Fitting a nanobody to a 3-keto-disaccharide hydrolase domain

A surface built from loops and short helices, with acidic, basic and hydrophobic side chains close together, poses an awkward chemical problem. A binder has to cover the greasy parts without leaving nearby charges or backbone groups stripped of water and unpaired. The site considered here was such a surface, on a 3-keto-disaccharide hydrolase domain-containing protein from Bacteroidota, and the binder was a nanobody. All structures and binding effects described were computed, not measured.

Target sequence: MNKLILSVSLLLLAAGVQGQTRDNELTTQEQADGWQLLFNGKDLTGWKTTRGISPNEDWQIADGVLSVRPETKGHRDIISDEQYSDFDLRIDFKITKGANSGIKYFFTNYEEGGWLGPEYQIIDNQNHPDAKLGLHGNRQLSTLYDLLPVTNKVAIKVGEWNQARIVAHGSKVTHYVNGQEVLTYDRKSPEFEQARELSKFKEVKPSFGSINKGHILLQDHGDVVFFKNIKIKSL

Starting nanobody: EVQLVESGGGLVQPGRSLTLSCAASGFTISNRDLGWYRQAPGKQRELVAAIANSVTYYADSVKGRFTISRDNAKNSIYLQMNSLRPEDTALYYCAADLGSSRFYYWGQGTQVTVSS

This is the structural model for those sequences.
């Protein structure tokens, strides 16, 4: 009886120690599964601006949280140093009232159109006007911005942490909010082509979305938005 | 060179109407987000009206009184302002590519003053 009680106590102690995970850290299992941190919680190592200037005017880091400073001009987006093709990307985010931001992927320079990429929209649907300007709601939270609306709407609350997830594999891309699939699209489908032709990207060359490798971008629109736990796994 | 030029501002009495115009050059407006902002002295600039393809937006303070439109053949954007109030007094700006992270163009503005 005493040996059995001791074994149960050791299992509970080990489970308690293993269950603690800090922000901006990978568990042992995540490391073994091939996950990498894109944000170290301390500085912007591995990130740069698209304009070759310091992001410090618009971006700040406090207590492991990356955020856009209040009352900035915007336009100092940060992009990952590395480029990605097939991936599973997870980012925790928190918005303020009326905020607009976003996550771009396959971010690259188009011959006609400049630096662009598909965008997982991050926006306060209720309080930001741009959320109301999309065809069929395609500018709302977690949509493929100005291309495709979500097929499963998940509401979030201003001031609460949420998880964005983007899974890109082959020509298919899936957007998630808090673990729920909200949109799956195929970059080679007739539906994607039709959406592109009705969008602000219709004159981009080569065709917008045909390039499946590029940087990850966090958008600075001048609104306060918070990020942490930014991690990626190549597929 | 990209340019947006507003016109049609002026001094008007409350209850009257104005039409603002914005001529665009150096780009085609047909597939762009277009809007009118205003800024009163000591206040932040606010979006008044916007148009993206066939979708329009109006701030609550101007709904039912203001109408945004565009003429792609003239490469121009308009704001019809009816039933003007003293609170509509502001510098009005035409803007293009609203919500884009890479492009954001402003005109110089046209003053609207609503006063008796």

In the starting model, the nanobody's CDR2 gathered around target L133, touching it through A50, A52, V55 and Y57. Y57 also lay against target P129 and K132, and framework residue L47 met P129. N53 hydrogen-bonded to the backbone of target L198, while D33 in CDR1 sat among charged target residues. Each mutant was compared with the working design, the best sequence up to that point, which at first was this one.

The first mutant, L34V/V55Y, shortened a CDR1 leucine with no stable target contact and enlarged the CDR2 valine resting on target L133. Predicted binding was greatly reduced, and the nanobody could no longer be placed reliably. Position 34 usually faces a nanobody's core, so valine may have undermined CDR1, or tyrosine may have fitted poorly at the interface. The two effects could not be separated.

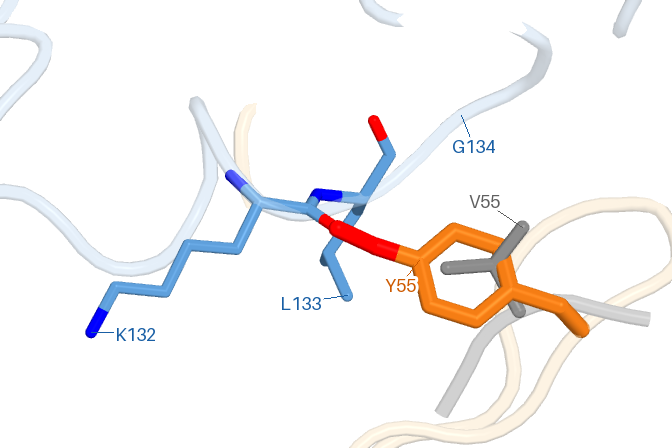
V55Y beside target K132, L133 and G134, with the old side chain in gray, the new one in orange and target residues in blue. In every panel, a dashed line is a polar contact in that particular model; some don't hold up in repeat predictions, and the text doesn't count them.

D33G removed the CDR1 carboxylate that formed salt bridges with target R139 and K200 while lying near the like charge of target D130. This was expected to hurt badly, and no dependable binding arrangement emerged. The salt bridges were probably worth much more than any relief from repulsion, although glycine could also have loosened the loop.

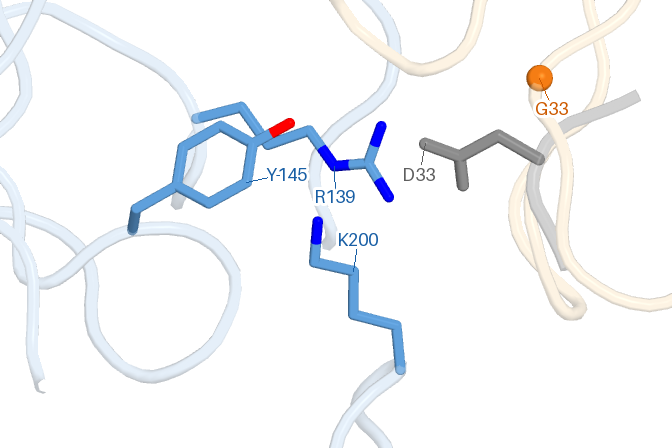
D33G with target R139, Y145 and K200.

In CDR3, S101G replaced a serine that only grazed target Q219. Predicted binding was essentially unchanged, and the working design kept its serine. The nanobody shifted, and the glycine backbone hydrogen-bonded to target H221, apparently for no net gain.

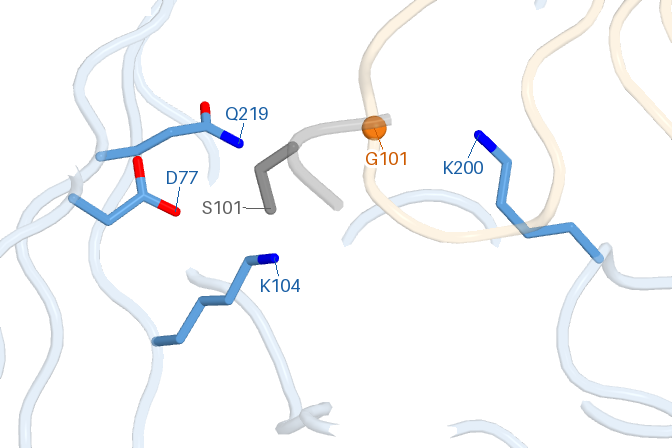
S101G among target D77, K104, K200 and Q219.

T56F put an aromatic ring in place of a CDR2 threonine that brushed target L133. The mutation was expected to hurt and was dropped. Phenylalanine found no lasting partner, and the nanobody moved on the target. Its bulk may have disturbed the seating of CDR2 while offering nothing in return.

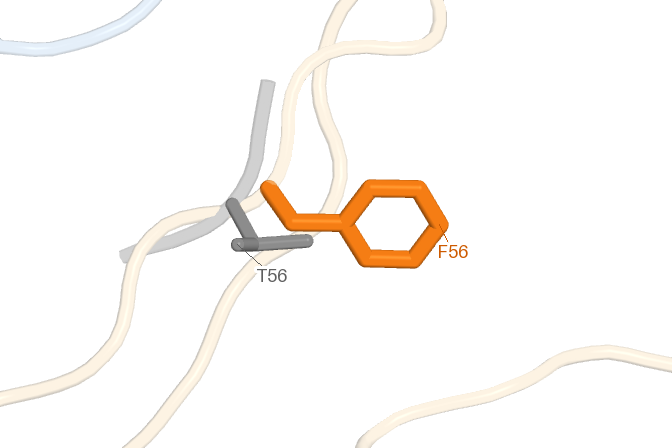
T56F, with no target residue near enough to be drawn.

F103Y added a hydroxyl to a CDR3 phenylalanine that had no consistent contact with the target. It left predicted binding about the same and was not kept. In a shifted complex, the tyrosine lay against target H75 and hydrogen-bonded to its backbone. An exposed hydrogen bond often just replaces one to water, which may be why this one added little.

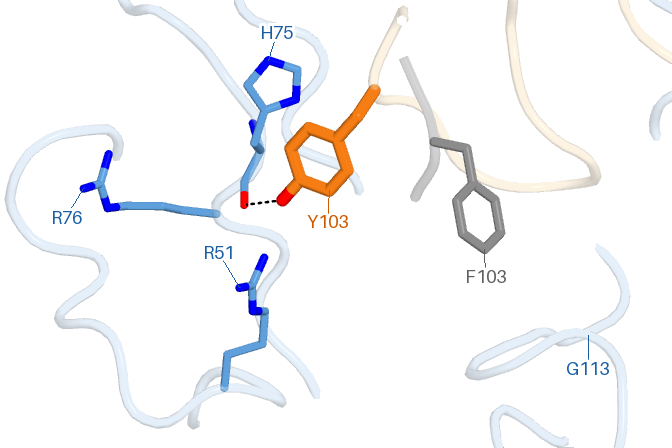
F103Y near target R51, H75, R76 and G113.

Next door, R102S exchanged a long, positive side chain, also without a regular partner, for a small polar one. Predicted binding hardly moved, so arginine stayed. The serine's backbone made a hydrogen bond to target H75, but neither side chain seemed to contribute much at this stage.

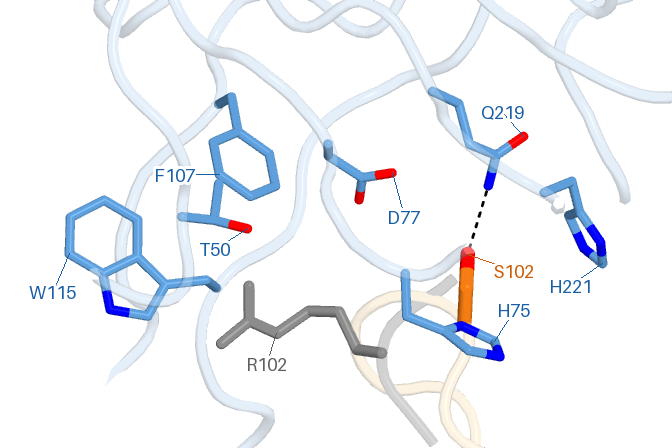
R102S with target T50, H75, D77, F107, W115, Q219 and H221.

D33Q replaced the aspartate bridging target R139 and K200 with a longer, neutral amide. Predicted binding was sharply reduced, and the model gave no trustworthy placement. Glutamine can form hydrogen bonds and lacks glycine's flexibility, so the likely requirement was negative charge, short reach or both.

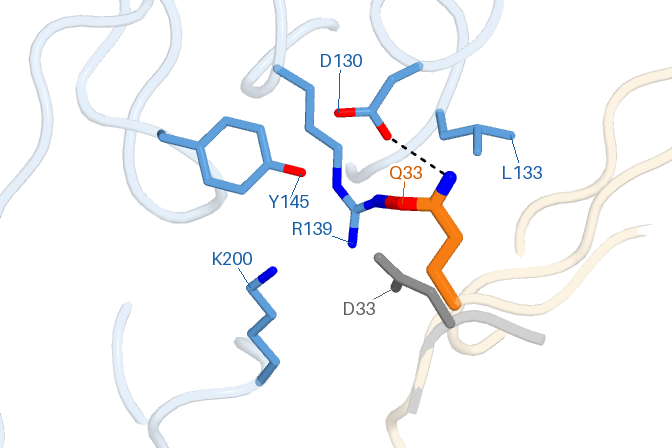
D33Q among target D130, L133, R139, Y145 and K200.

G99L gave a hydrophobic side chain to a CDR3 position that had made no persistent contact. This was expected to help, and the mutant became the working design. The leucine settled against target G113 and K200. Lysine has a long hydrocarbon stem beneath its charge, so leucine could plausibly bury surface there while leaving the tip available to the nanobody's D33.

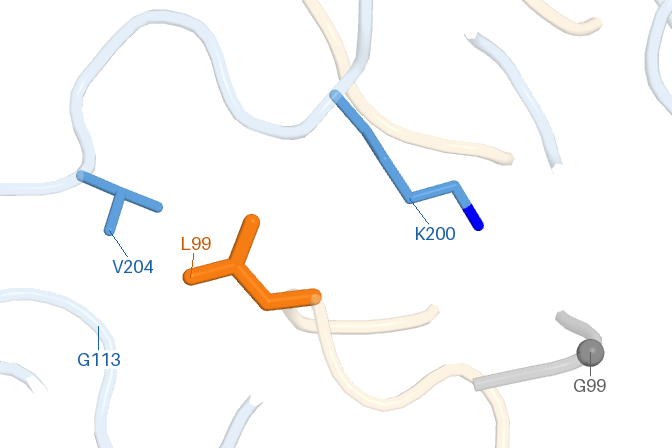
G99L with target G113, K200 and V204, the old binder laid onto the new pose.

On that background, D33Y swapped the acidic partner of target R139 and K200 for a large aromatic residue. Predicted binding was again greatly reduced, with no convincing complex to inspect. Tiny, polar and aromatic replacements had now fared alike, which pointed to their shared lack of a carboxylate.

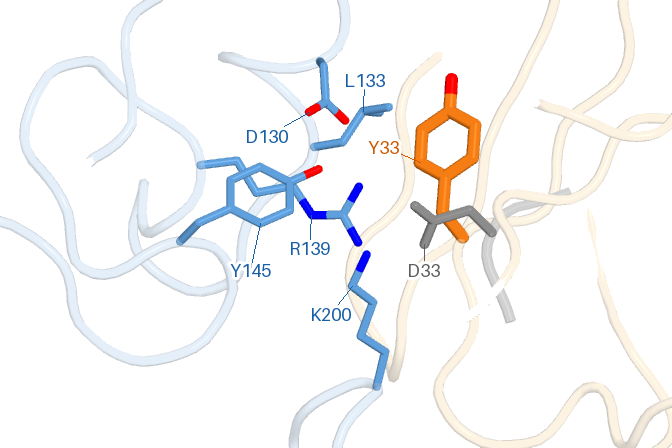
D33Y surrounded by target D130, L133, R139, Y145 and K200.

Y104D introduced an acid in place of a CDR3 tyrosine that did not steadily engage the target. Predicted binding improved, and the mutation was carried forward with G99L. The aspartate made no stable contact either, but the backbone of nanobody S101 gained a hydrogen bond to target H221. An indirect effect on loop shape or overall charge was possible, though the contacts did not establish the cause.

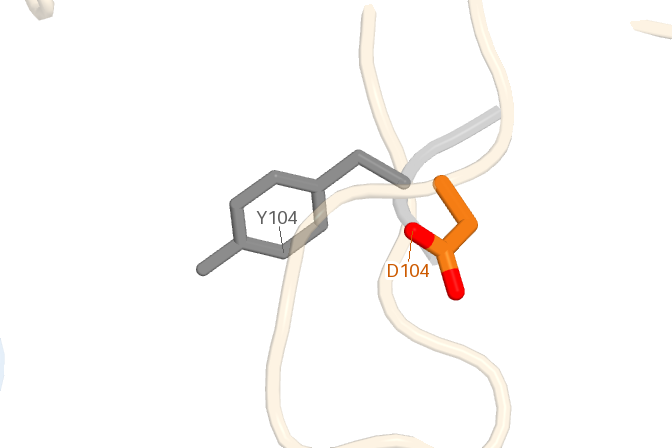
Y104D, with no target residue within drawing distance.

V55R/S101G changed both the CDR2 valine on target L133 and the CDR3 serine whose backbone now bonded to target H221. Together the mutations were expected to help, and both entered the working design. R55 stretched along target L133, G134 and L135 and hydrogen-bonded to the L133 backbone, while G101 preserved the bond to H221. Elsewhere, the backbone of nanobody S100 bonded to target K104, nanobody R102 came to rest on H221, and nanobody A50 lost touch with L133. Arginine's long stem and hydrogen-donating tip seemed well suited to leucines beside exposed backbone. S101G alone had been neutral, but on an earlier background, so a contribution from glycine remained possible.

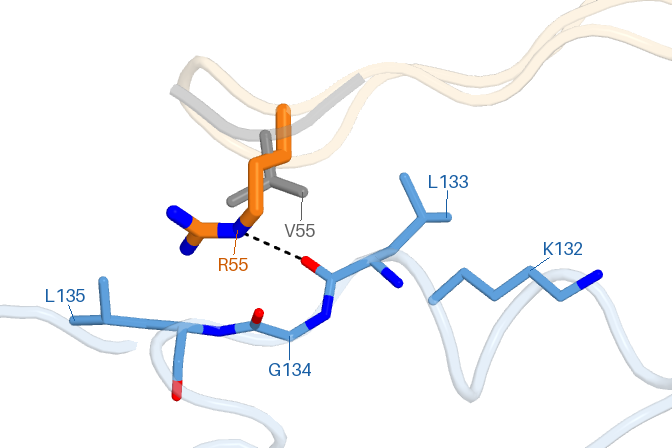
V55R alongside target K132, L133, G134 and L135.

A52Q/R102Y enlarged the CDR2 alanine touching target L133 and replaced the CDR3 arginine, which by now formed a salt bridge with target D77, hydrogen-bonded to the backbone of D220 and leaned on H221. Predicted binding was heavily reduced. Q52 reached target R139 and bonded to the G134 backbone. Y102 contacted target H75, D220 and H221, kept the backbone bond and made a hydrogen bond in place of the salt bridge to D77. Nanobody L99 also picked up target G113 and V204. Against these gains, D33 lost its salt bridge to target K200, R55 its bond to target L133, and N31 its contact with target K202. The new contacts probably failed to repay the lost charge pairing, although neither mutation could be blamed alone.

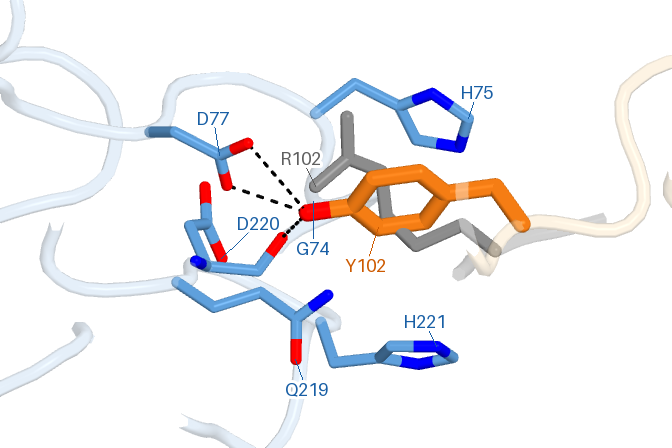
R102Y with target G74, H75, D77, Q219, D220 and H221.

R55Y substituted a ring for the arginine that ran along target L133, G134 and L135 and bonded to the L133 backbone. It was expected to hurt and was set aside. Tyrosine covered the same residues but made no such hydrogen bond, suggesting that covering this stretch was only part of arginine's contribution.

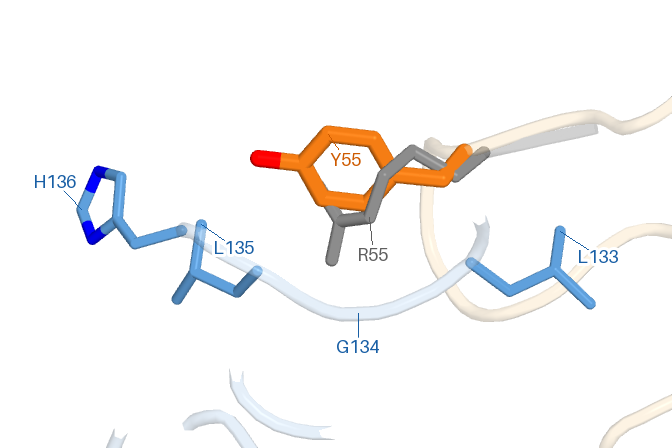
R55Y beside target L133, G134, L135 and H136.

N53L altered a CDR2 asparagine whose initial hydrogen bond to target L198 had faded to a glancing contact. Predicted binding was effectively unchanged, and asparagine was retained. Leucine only skimmed target L198 and S199, probably burying too little surface to matter.

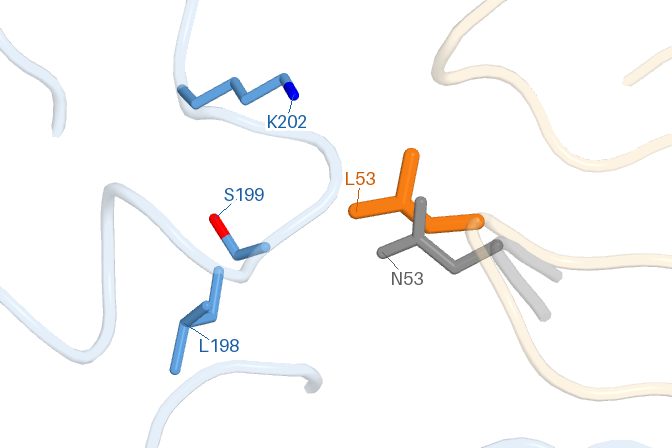
N53L near target L198, S199 and K202.

With R55H, a shorter polar ring replaced the arginine lying across target L133 to L135. Predicted binding was reduced, so arginine remained. Histidine touched L135 and hydrogen-bonded to the G134 backbone but no longer engaged L133. Not just any backbone bond would do, it seemed, and arginine's reach, or perhaps its charge, set it apart from both rings.

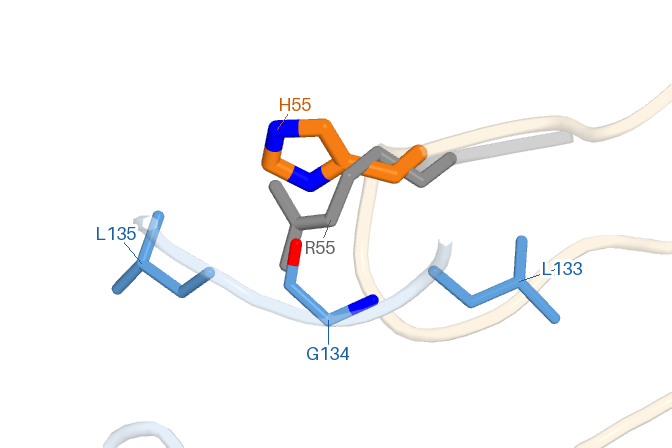
R55H with target L133, G134 and L135.

L99G stripped away the CDR3 leucine, which in the working design now nestled against target L116, K200 and F201. The reversion was expected to hurt and was not adopted. Glycine scarcely reached those residues, and nanobody N31 lost its contact with target K202. This supported the idea that leucine supplied useful hydrophobic packing, and it may also have steadied the neighboring interface.

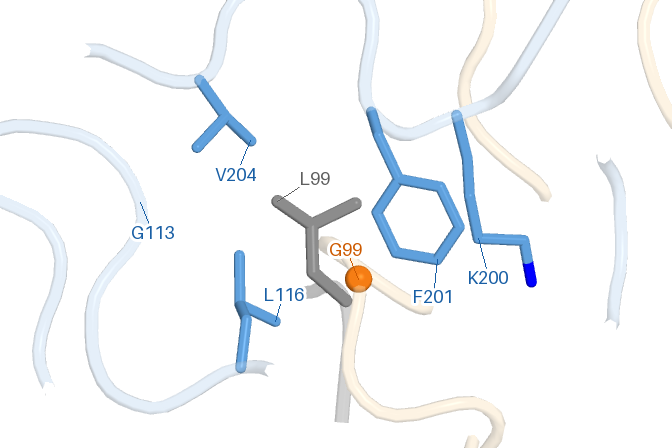
L99G among target G113, L116, K200, F201 and V204.

The best design overall carried V55R/G99L/S101G/Y104D. Its predicted binding was greatly improved over the start, and its interface was modelled with confidence.

Final nanobody: EVQLVESGGGLVQPGRSLTLSCAASGFTISNRDLGWYRQAPGKQRELVAAIANSRTYYADSVKGRFTISRDNAKNSIYLQMNSLRPEDTALYYCAADLLSGRFDYWGQGTQVTVSS

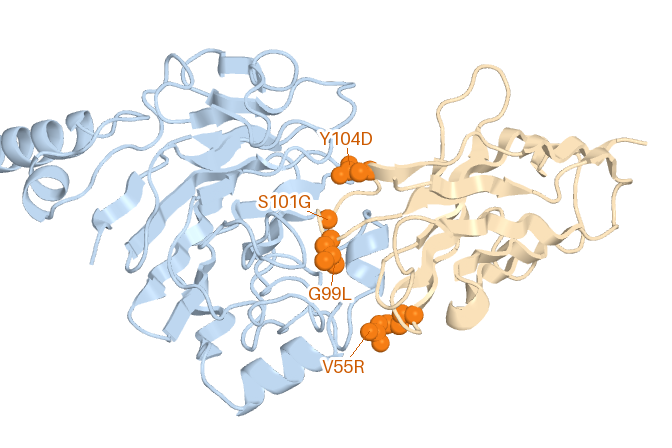
The whole final complex, with the target in pale blue, the nanobody in pale orange and side chains that differ from the start as orange spheres.

Taken together, the predictions favored a binder that paired the target's charges and packed closely beside them. The clearest preference was for aspartate at nanobody position 33, facing target R139 and K200, with nanobody D97 also pairing with K200. Position 99 did better with a hydrophobic leucine against target L116, K200 and F201. Position 55 did best with arginine, which both covered target L133 to L135 and bonded to the L133 backbone. Nanobody L47, A52 and Y57 completed the packing around target P129 and L133, though none was varied alone.

In CDR3, the favored design used the backbone of S100 and G101 to meet target K104 and H221, paired R102 with target D77, and had aspartate rather than tyrosine at 104 for reasons that remained unclear. Positions 53 and 103 tolerated the replacements tried. The predictions argued against a neutral residue at 33, glycine at 99, tyrosine or histidine at 55, phenylalanine at 56 and the A52Q/R102Y combination, and more broadly against gaining contacts at the expense of established salt bridges.